# Editing a nanobody against a bacterial acylphosphatase

The target was an acylphosphatase from Betaproteobacteria, a small enzyme that hydrolyses acyl phosphates. Its site comprised a loop around L19 and V23, a helix end at S70, the following G71 to A75 loop, and a strand from V76 to Q79.

Target sequence: MINTDETSLIVRHLRIHGLVQGVYYRQSMQEQAEALEVTGWVRNRLDSTVEAMVCGTPQALERLIEWSRSGPPAAVVSQVVVSEAEGRFSVFERLDTV

Starting nanobody: QVQLQESGGGLVQPGGSLRLSCAASGRISNTLSASWFRQAPGKEREFVATATYSLGKTFYADSVQGRFTVSRDNAKNTVYLQMNSLKPEDTAVYYCAIKIALSPGRYRYYWGQGTQVTVSS

Backbone model:
Amino acid sequence: MINTDETSLIVRHLRIHGLVQGVYYRQSMQEQAEALEVTGWVRNRLDSTVEAMVCGTPQALERLIEWSRSGPPAAVVSQVVVSEAEGRFSVFERLDTV
Amino acid sequence: QVQLQESGGGLVQPGGSLRLSCAASGRISNTLSASWFRQAPGKEREFVATATYSLGKTFYADSVQGRFTVSRDNAKNTVYLQMNSLKPEDTAVYYCAIKIALSPGRYRYYWGQGTQVTVSS
């Protein structure tokens, strides 16, 4: 089976609601993503949500998304909206607030 | 088994005050934070305030900063939300939530049933 792992990469868009800014959410997500070999980005939004694009295997994204529903200790996550997306990324970055 | 019960809601005029309480039944171990959220009809549940247990920090939504104060009484397993200078926009069902640690990196939330706050002249 040649290249099935490369063709199995998927992308998801996340919008995370709750007390999710000012609690190290972005830094914590970056650490989780790097440990899972997930690429993409995370940023704060002016509407007080956190937004992310995440790219990896379905298994890695399942684990990252499950983590995102709780976040770091100081976060209080009330909802994570997950949708399909497209993109390619070389690293996992923290982006500026928009 | 932990159950949360909110109380203190009601009808109040603009500019008035209310104090909400959230009492937990049963023993709670490893509490990380206690929070208030609210939900107006047709809107998503939004964050209002959080008190952290270990660091003693509080967090507030911009819309309530300076008007609401979250506090807790650990001996009674009770969390309070003092709401001053109430506005019609504060009308919502208010929910309390408690976040606990089950193990490193694994957390659980308990949610209350909600109490109605109505700000109307």

Numbering runs sequentially along each chain, without an antibody scheme. The structures and binding effects here are computed estimates that only experiments could confirm.

At the start, binder framework residues F37 and F47 flanked target G18, and T50 in CDR2 rested on target L19. Each round edited the parent sequence, the best design up to that point.

## Round 1: F59->Y and Y109->L

Binder F59, in CDR2, lay against target L19 and V23. Y109, in CDR3, covered target V76 and hydrogen-bonded to the backbone of S70 and V77. With both edits, predicted binding improved greatly, and this became the parent sequence. Y59 kept the phenylalanine's contacts, while L109 stayed on V76 without the hydrogen bonds. Leucine may fit that nonpolar spot better, but neither edit can be credited alone.

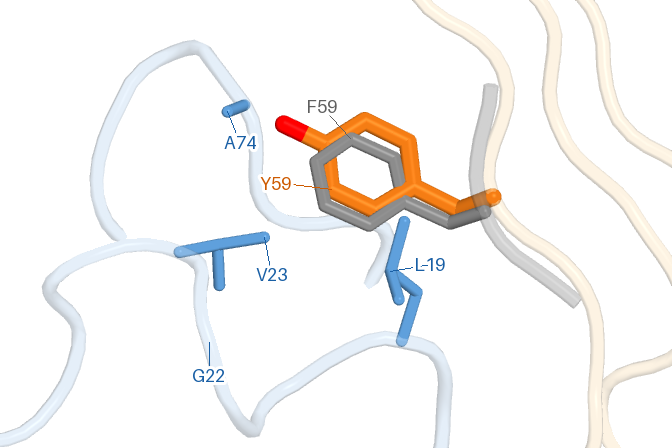
F59->Y beside target L19, G22, V23 and A74, with the old side chain gray, the new one orange and target residues blue. Here and below, any dashes link polar atoms that lie close in one sampled model; the text goes by what most predictions agree on, which may be fewer bonds.

## Round 2: N30->G

Binder N30, in CDR1, had no lasting contact with the target. The glycine variant was predicted to stick far worse than the parent sequence. It could not be placed reliably on the target. Contacts do not explain this, though glycine may have loosened the loop.

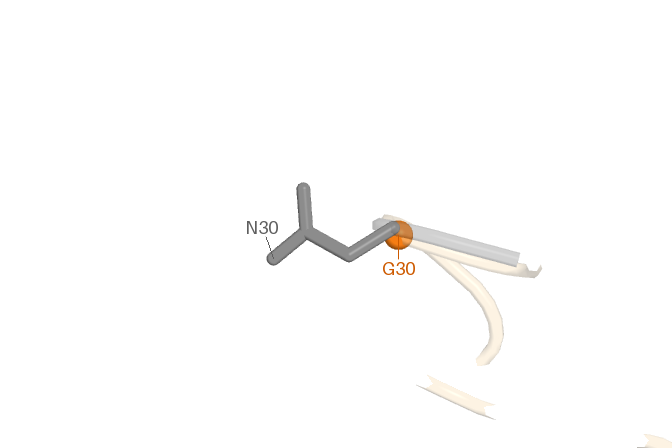
N30->G laid onto the parent's pose, with no target residue close enough to draw.

## Round 3: S35->V

Binder S35, in CDR1, only grazed target V76. The computed result for valine was a large regression from the parent sequence. No dependable complex emerged. Valine might seem a natural partner for V76, but there may be little room for a branched side chain here.

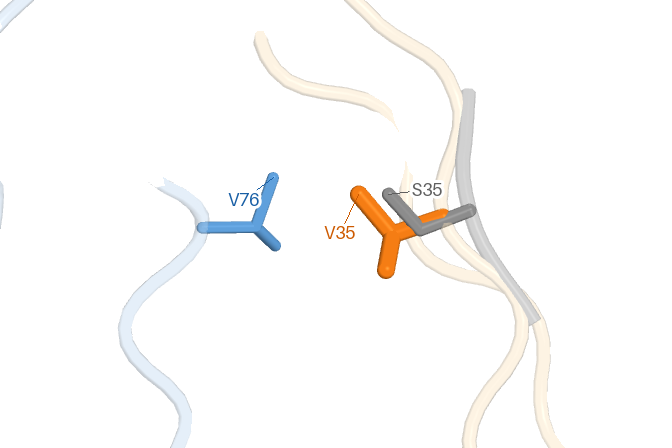
S35->V laid onto the parent's pose, near target V76.

## Round 4: Y59->L

Binder Y59 rested on target L19 and V23. The leucine variant fell far short of the parent sequence in predicted binding. Its position on the target was uncertain. Greasiness alone apparently did not suffice, and a flat ring probably spans these two residues better.

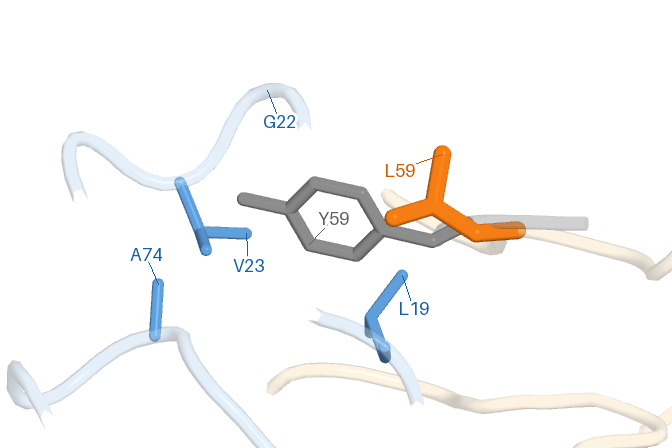
Y59->L beside target L19, G22, V23 and A74.

## Round 5: T50->N and L109->N

Binder T50 touched target L19, and L109 touched V76. When both became asparagine, predicted binding declined. N50 still met L19, while N109 traded V76 for a hydrogen bond to the V77 backbone. Binder K99 gained contact with target P73, but Y59 lost L19 and V23, and Y107 lost S70. The new bond seemingly could not repay the lost packing, although either edit could be responsible.

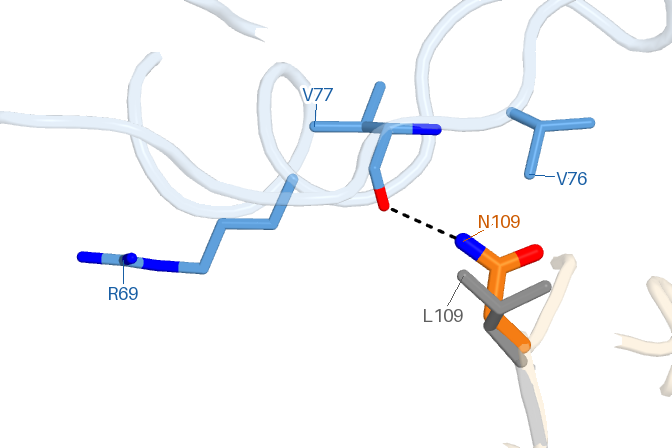
L109->N beside target R69, V76 and V77.

## Round 6: L55->S

Binder L55, in CDR2, made no consistent contact with the target. The serine variant was expected to stick better than the parent sequence, and it was carried forward. S55 also stayed clear of the target, so contacts offer no explanation. A small polar residue may simply suit this loop.

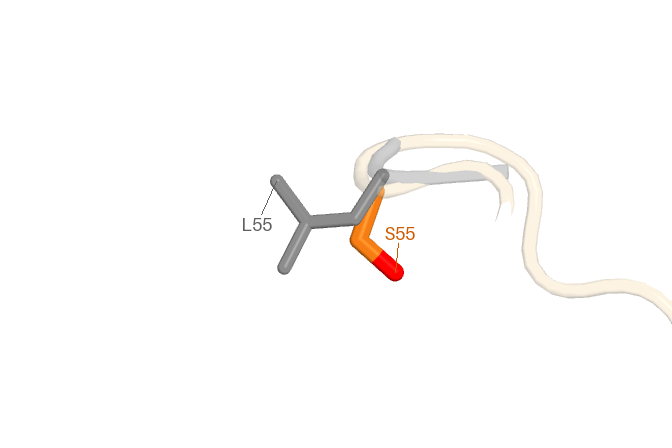
L55->S, with no target residue close enough to draw.

## Round 7: S33->T and Y107->K

Binder S33, in CDR1, brushed target V76, while Y107, in CDR3, leaned on S70 and P73. The pair gave a steep regression in modelled binding. No trustworthy placement was found. Aromatic rings stack well on proline, which lysine would imitate poorly, but threonine's extra methyl may also have mattered.

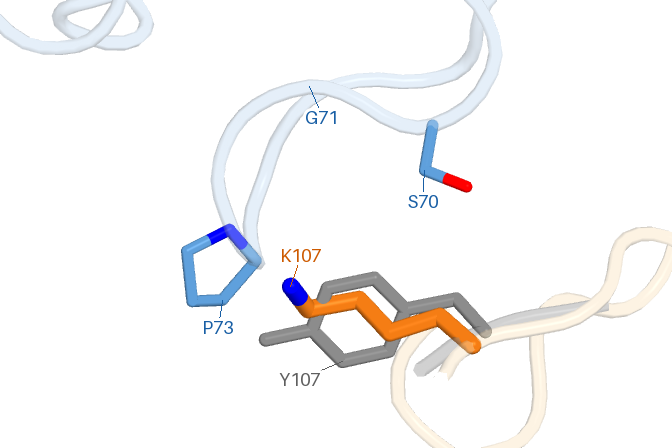
Y107->K beside target S70, G71 and P73.

## Round 8: S35->P

Binder S35 again started from its faint contact with target V76. The proline variant underperformed the parent sequence by a wide predicted margin. The binding arrangement was left unresolved. Proline removes a backbone hydrogen-bond donor and may have distorted the binder's strand, besides adding bulk.

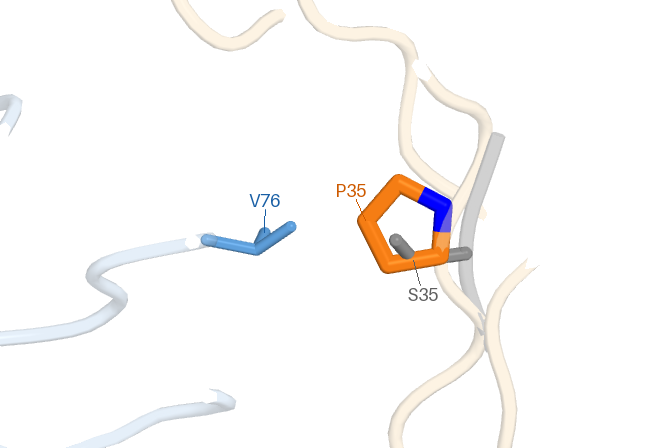
S35->P laid onto the parent's pose, near target V76.

## Round 9: I28->T

Binder I28, in CDR1, lay away from the interface. With threonine there, predicted binding held about steady, and the parent sequence was kept. T28 made no lasting contact either, consistent with a position that accepts a polar or nonpolar branched residue.

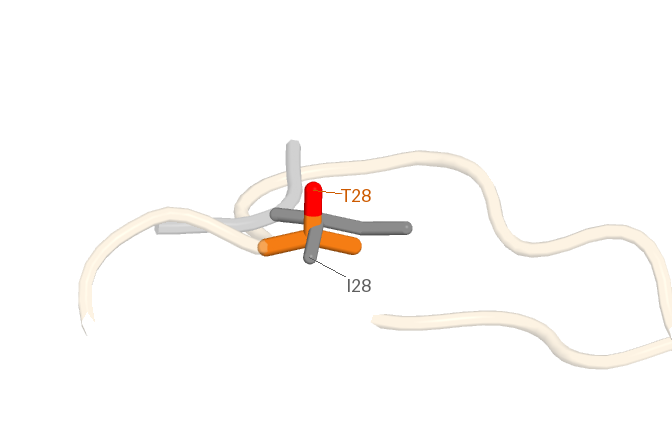
I28->T, with no target residue close enough to draw.

## Round 10: K99->D

Binder K99, in CDR3, hydrogen-bonded to the backbone of target S70, P72, P73 and A75. The aspartate variant was computed to stick far worse than the parent sequence. It found no reliable seat on the target. Lysine's ammonium group suits a cluster of carbonyl oxygens, whereas aspartate is shorter, cannot donate those bonds, and would probably be repelled.

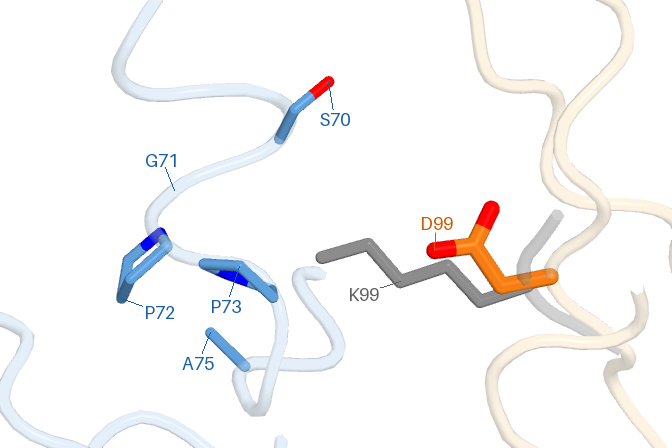
K99->D laid onto the parent's pose, beside target S70, G71, P72, P73 and A75.

## Round 11: Y59->N and L109->F

Binder Y59 covered target L19 and V23, and L109 covered V76. Together the edits produced a large predicted setback. The nanobody sat differently, with N59 just reaching target Y24 and F109 against A75 and V76. Losing the ring at 59, adding bulk at 109, or both may have displaced it.

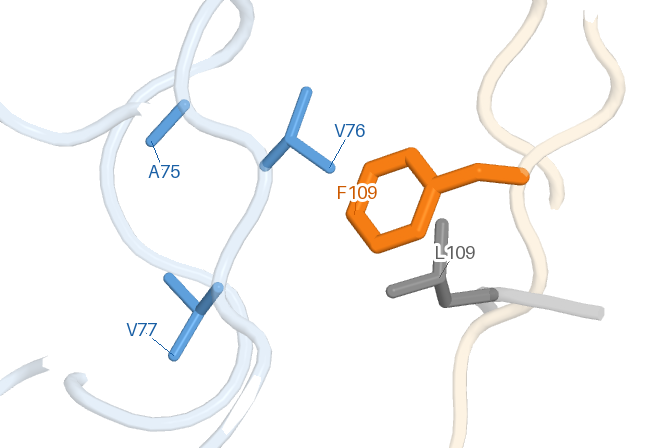
L109->F beside target A75, V76 and V77.

## Round 12: L32->F and Y59->H

Binder L32, in CDR1, touched target P73, while Y59 bridged L19 and V23. In the predictions, this variant trailed the parent sequence badly. F32 met P73 and A74, but H59 kept only L19. Binder F47 lost target G18, and Y107 exchanged packing on S70 for a backbone hydrogen bond. Histidine may be too small and polar to reach across the patch, though F32 could also have shifted the fit.

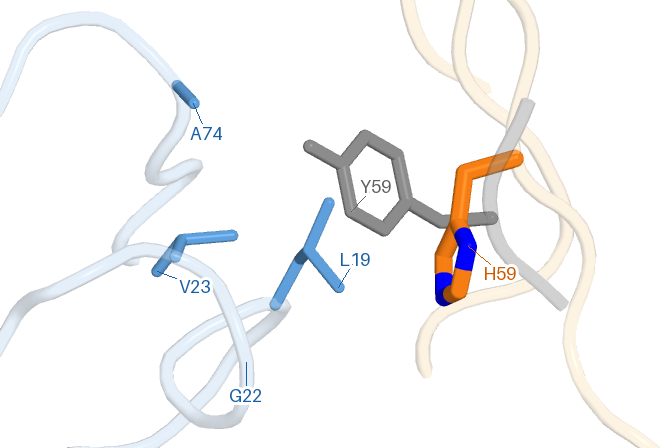
Y59->H beside target L19, G22, V23 and A74.

## Round 13: L32->Y and Y107->R

Binder L32 and Y107 both contacted target P73, with Y107 also on S70. When these edits were introduced, predicted binding dropped sharply. The model could not settle on a complex. A larger residue at 32 and a charged one at 107 may each disturb the fit around P73, and their effects could not be separated.

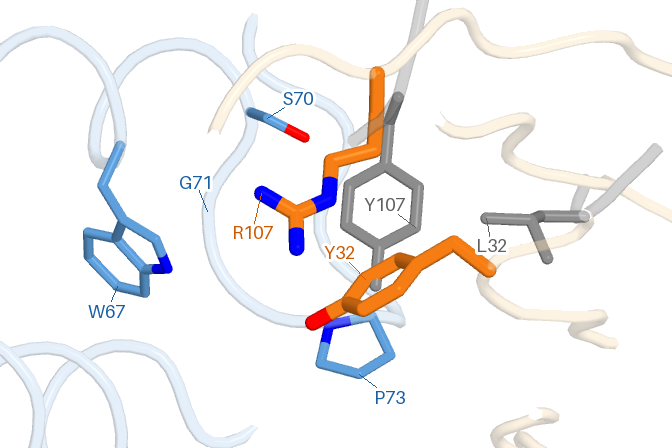
Y107->R and L32->Y near target W67, S70, G71 and P73.

## Round 14: Y59->F and L109->S

Binder Y59 sat on target L19 and V23, and L109 on V76. This variant was expected to stick much less well than the parent sequence. The nanobody reoriented, putting F59 on target P73 while S109 stayed by V76. Phenylalanine had reached L19 and V23 in the starting design, which casts suspicion on the small serine without proving it responsible.

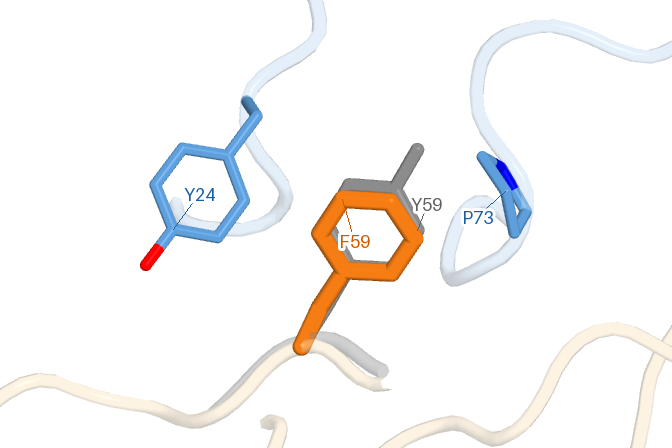
Y59->F with the parent laid onto the new pose, near target Y24 and P73.

## Round 15: Y59->I and Y107->A

Binder Y59 contacted target L19 and V23, and Y107 contacted S70 and P73. Replacing both rings gave a major regression in computed binding. I59 held only L19, A107 made just a backbone hydrogen bond to S70, and binder F47 lost target G18. The smaller side chains probably left too much of the site uncovered.

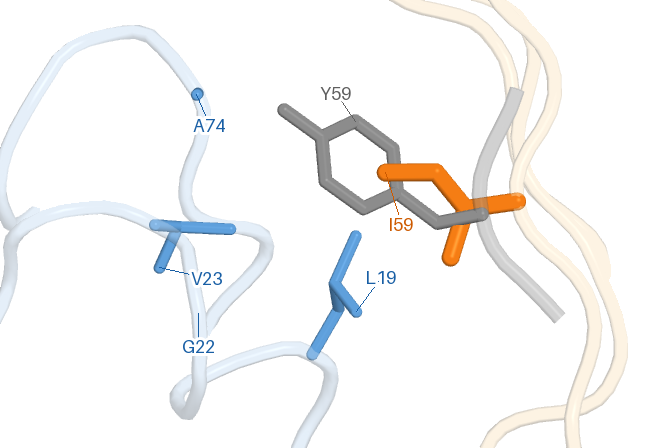
Y59->I beside target L19, G22, V23 and A74.

## Round 16: A101->E

Binder A101, in CDR3, had no persistent target contact. The glutamate variant outperformed the parent sequence in predicted binding and replaced it. E101 formed no steady contact either, so the interface does not account for the gain. An effect on loop shape or overall charge is possible.

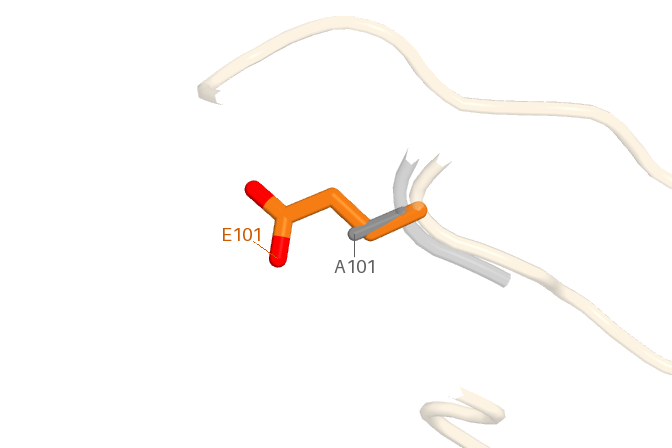
A101->E, with no target residue close enough to draw.

## Round 17: S35->N

Binder S35 still made only glancing contact with target V76. With asparagine, modelled binding declined, and the parent sequence was retained. N35 pressed more fully against V76, but probably crowded the spot or buried a polar amide against a nonpolar surface.

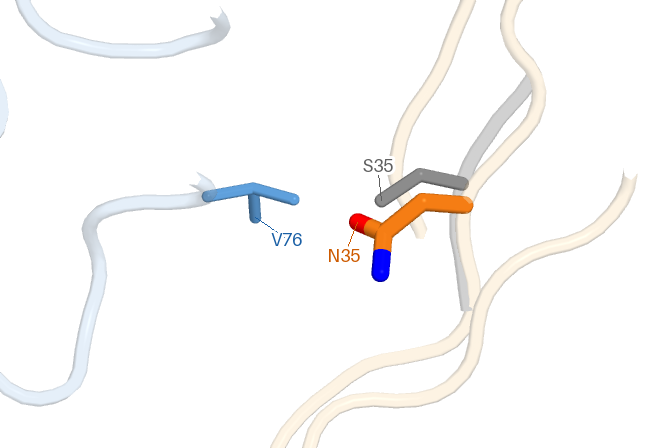
S35->N beside target V76.

## The resulting design

The best design came from round 16 and carried F59->Y, Y109->L, L55->S and A101->E. It was predicted to bind far better than the start, with a confidently modelled interface.

Final sequence: QVQLQESGGGLVQPGGSLRLSCAASGRISNTLSASWFRQAPGKEREFVATATYSSGKTYYADSVQGRFTVSRDNAKNTVYLQMNSLKPEDTAVYYCAIKIELSPGRYRLYWGQGTQVTVSS

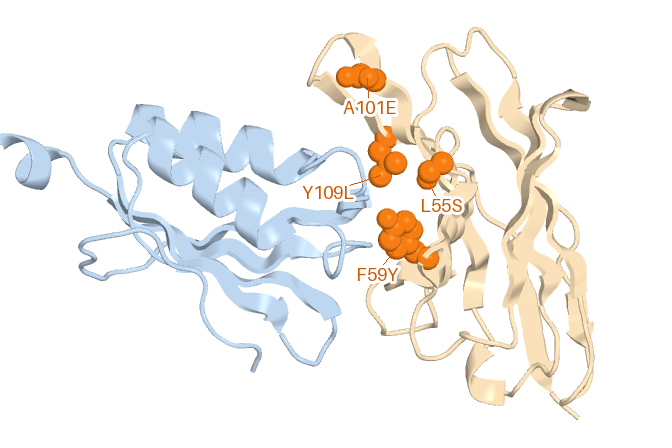
The final complex, with the target pale blue, the binder pale orange, and side chains that differ from the start as orange spheres.

## What this target wants

The predictions favored a mostly nonpolar face around one polar anchor. That anchor was binder K99, whose long, positive side chain donated hydrogen bonds to the target backbone between S70 and A75.

They also favored a large aromatic at binder 59 across target L19 and V23, and leucine at 109 against V76. Y107 on target S70 and P73 looked worth keeping, although neither 107 nor 109 was edited alone. Binder F37 on target G18, V76 and S78, F47 on G18 and L19, T50 on L19, and W111 on S78 completed the surface.

The predictions argued against an acid at binder 99, an aliphatic residue at 59, glycine at 30, and enlarging S35, where every replacement fared worse. Aromatics at 32 lost too, though only in paired edits. Away from the interface, S55 and E101 were favored for reasons the contacts did not reveal.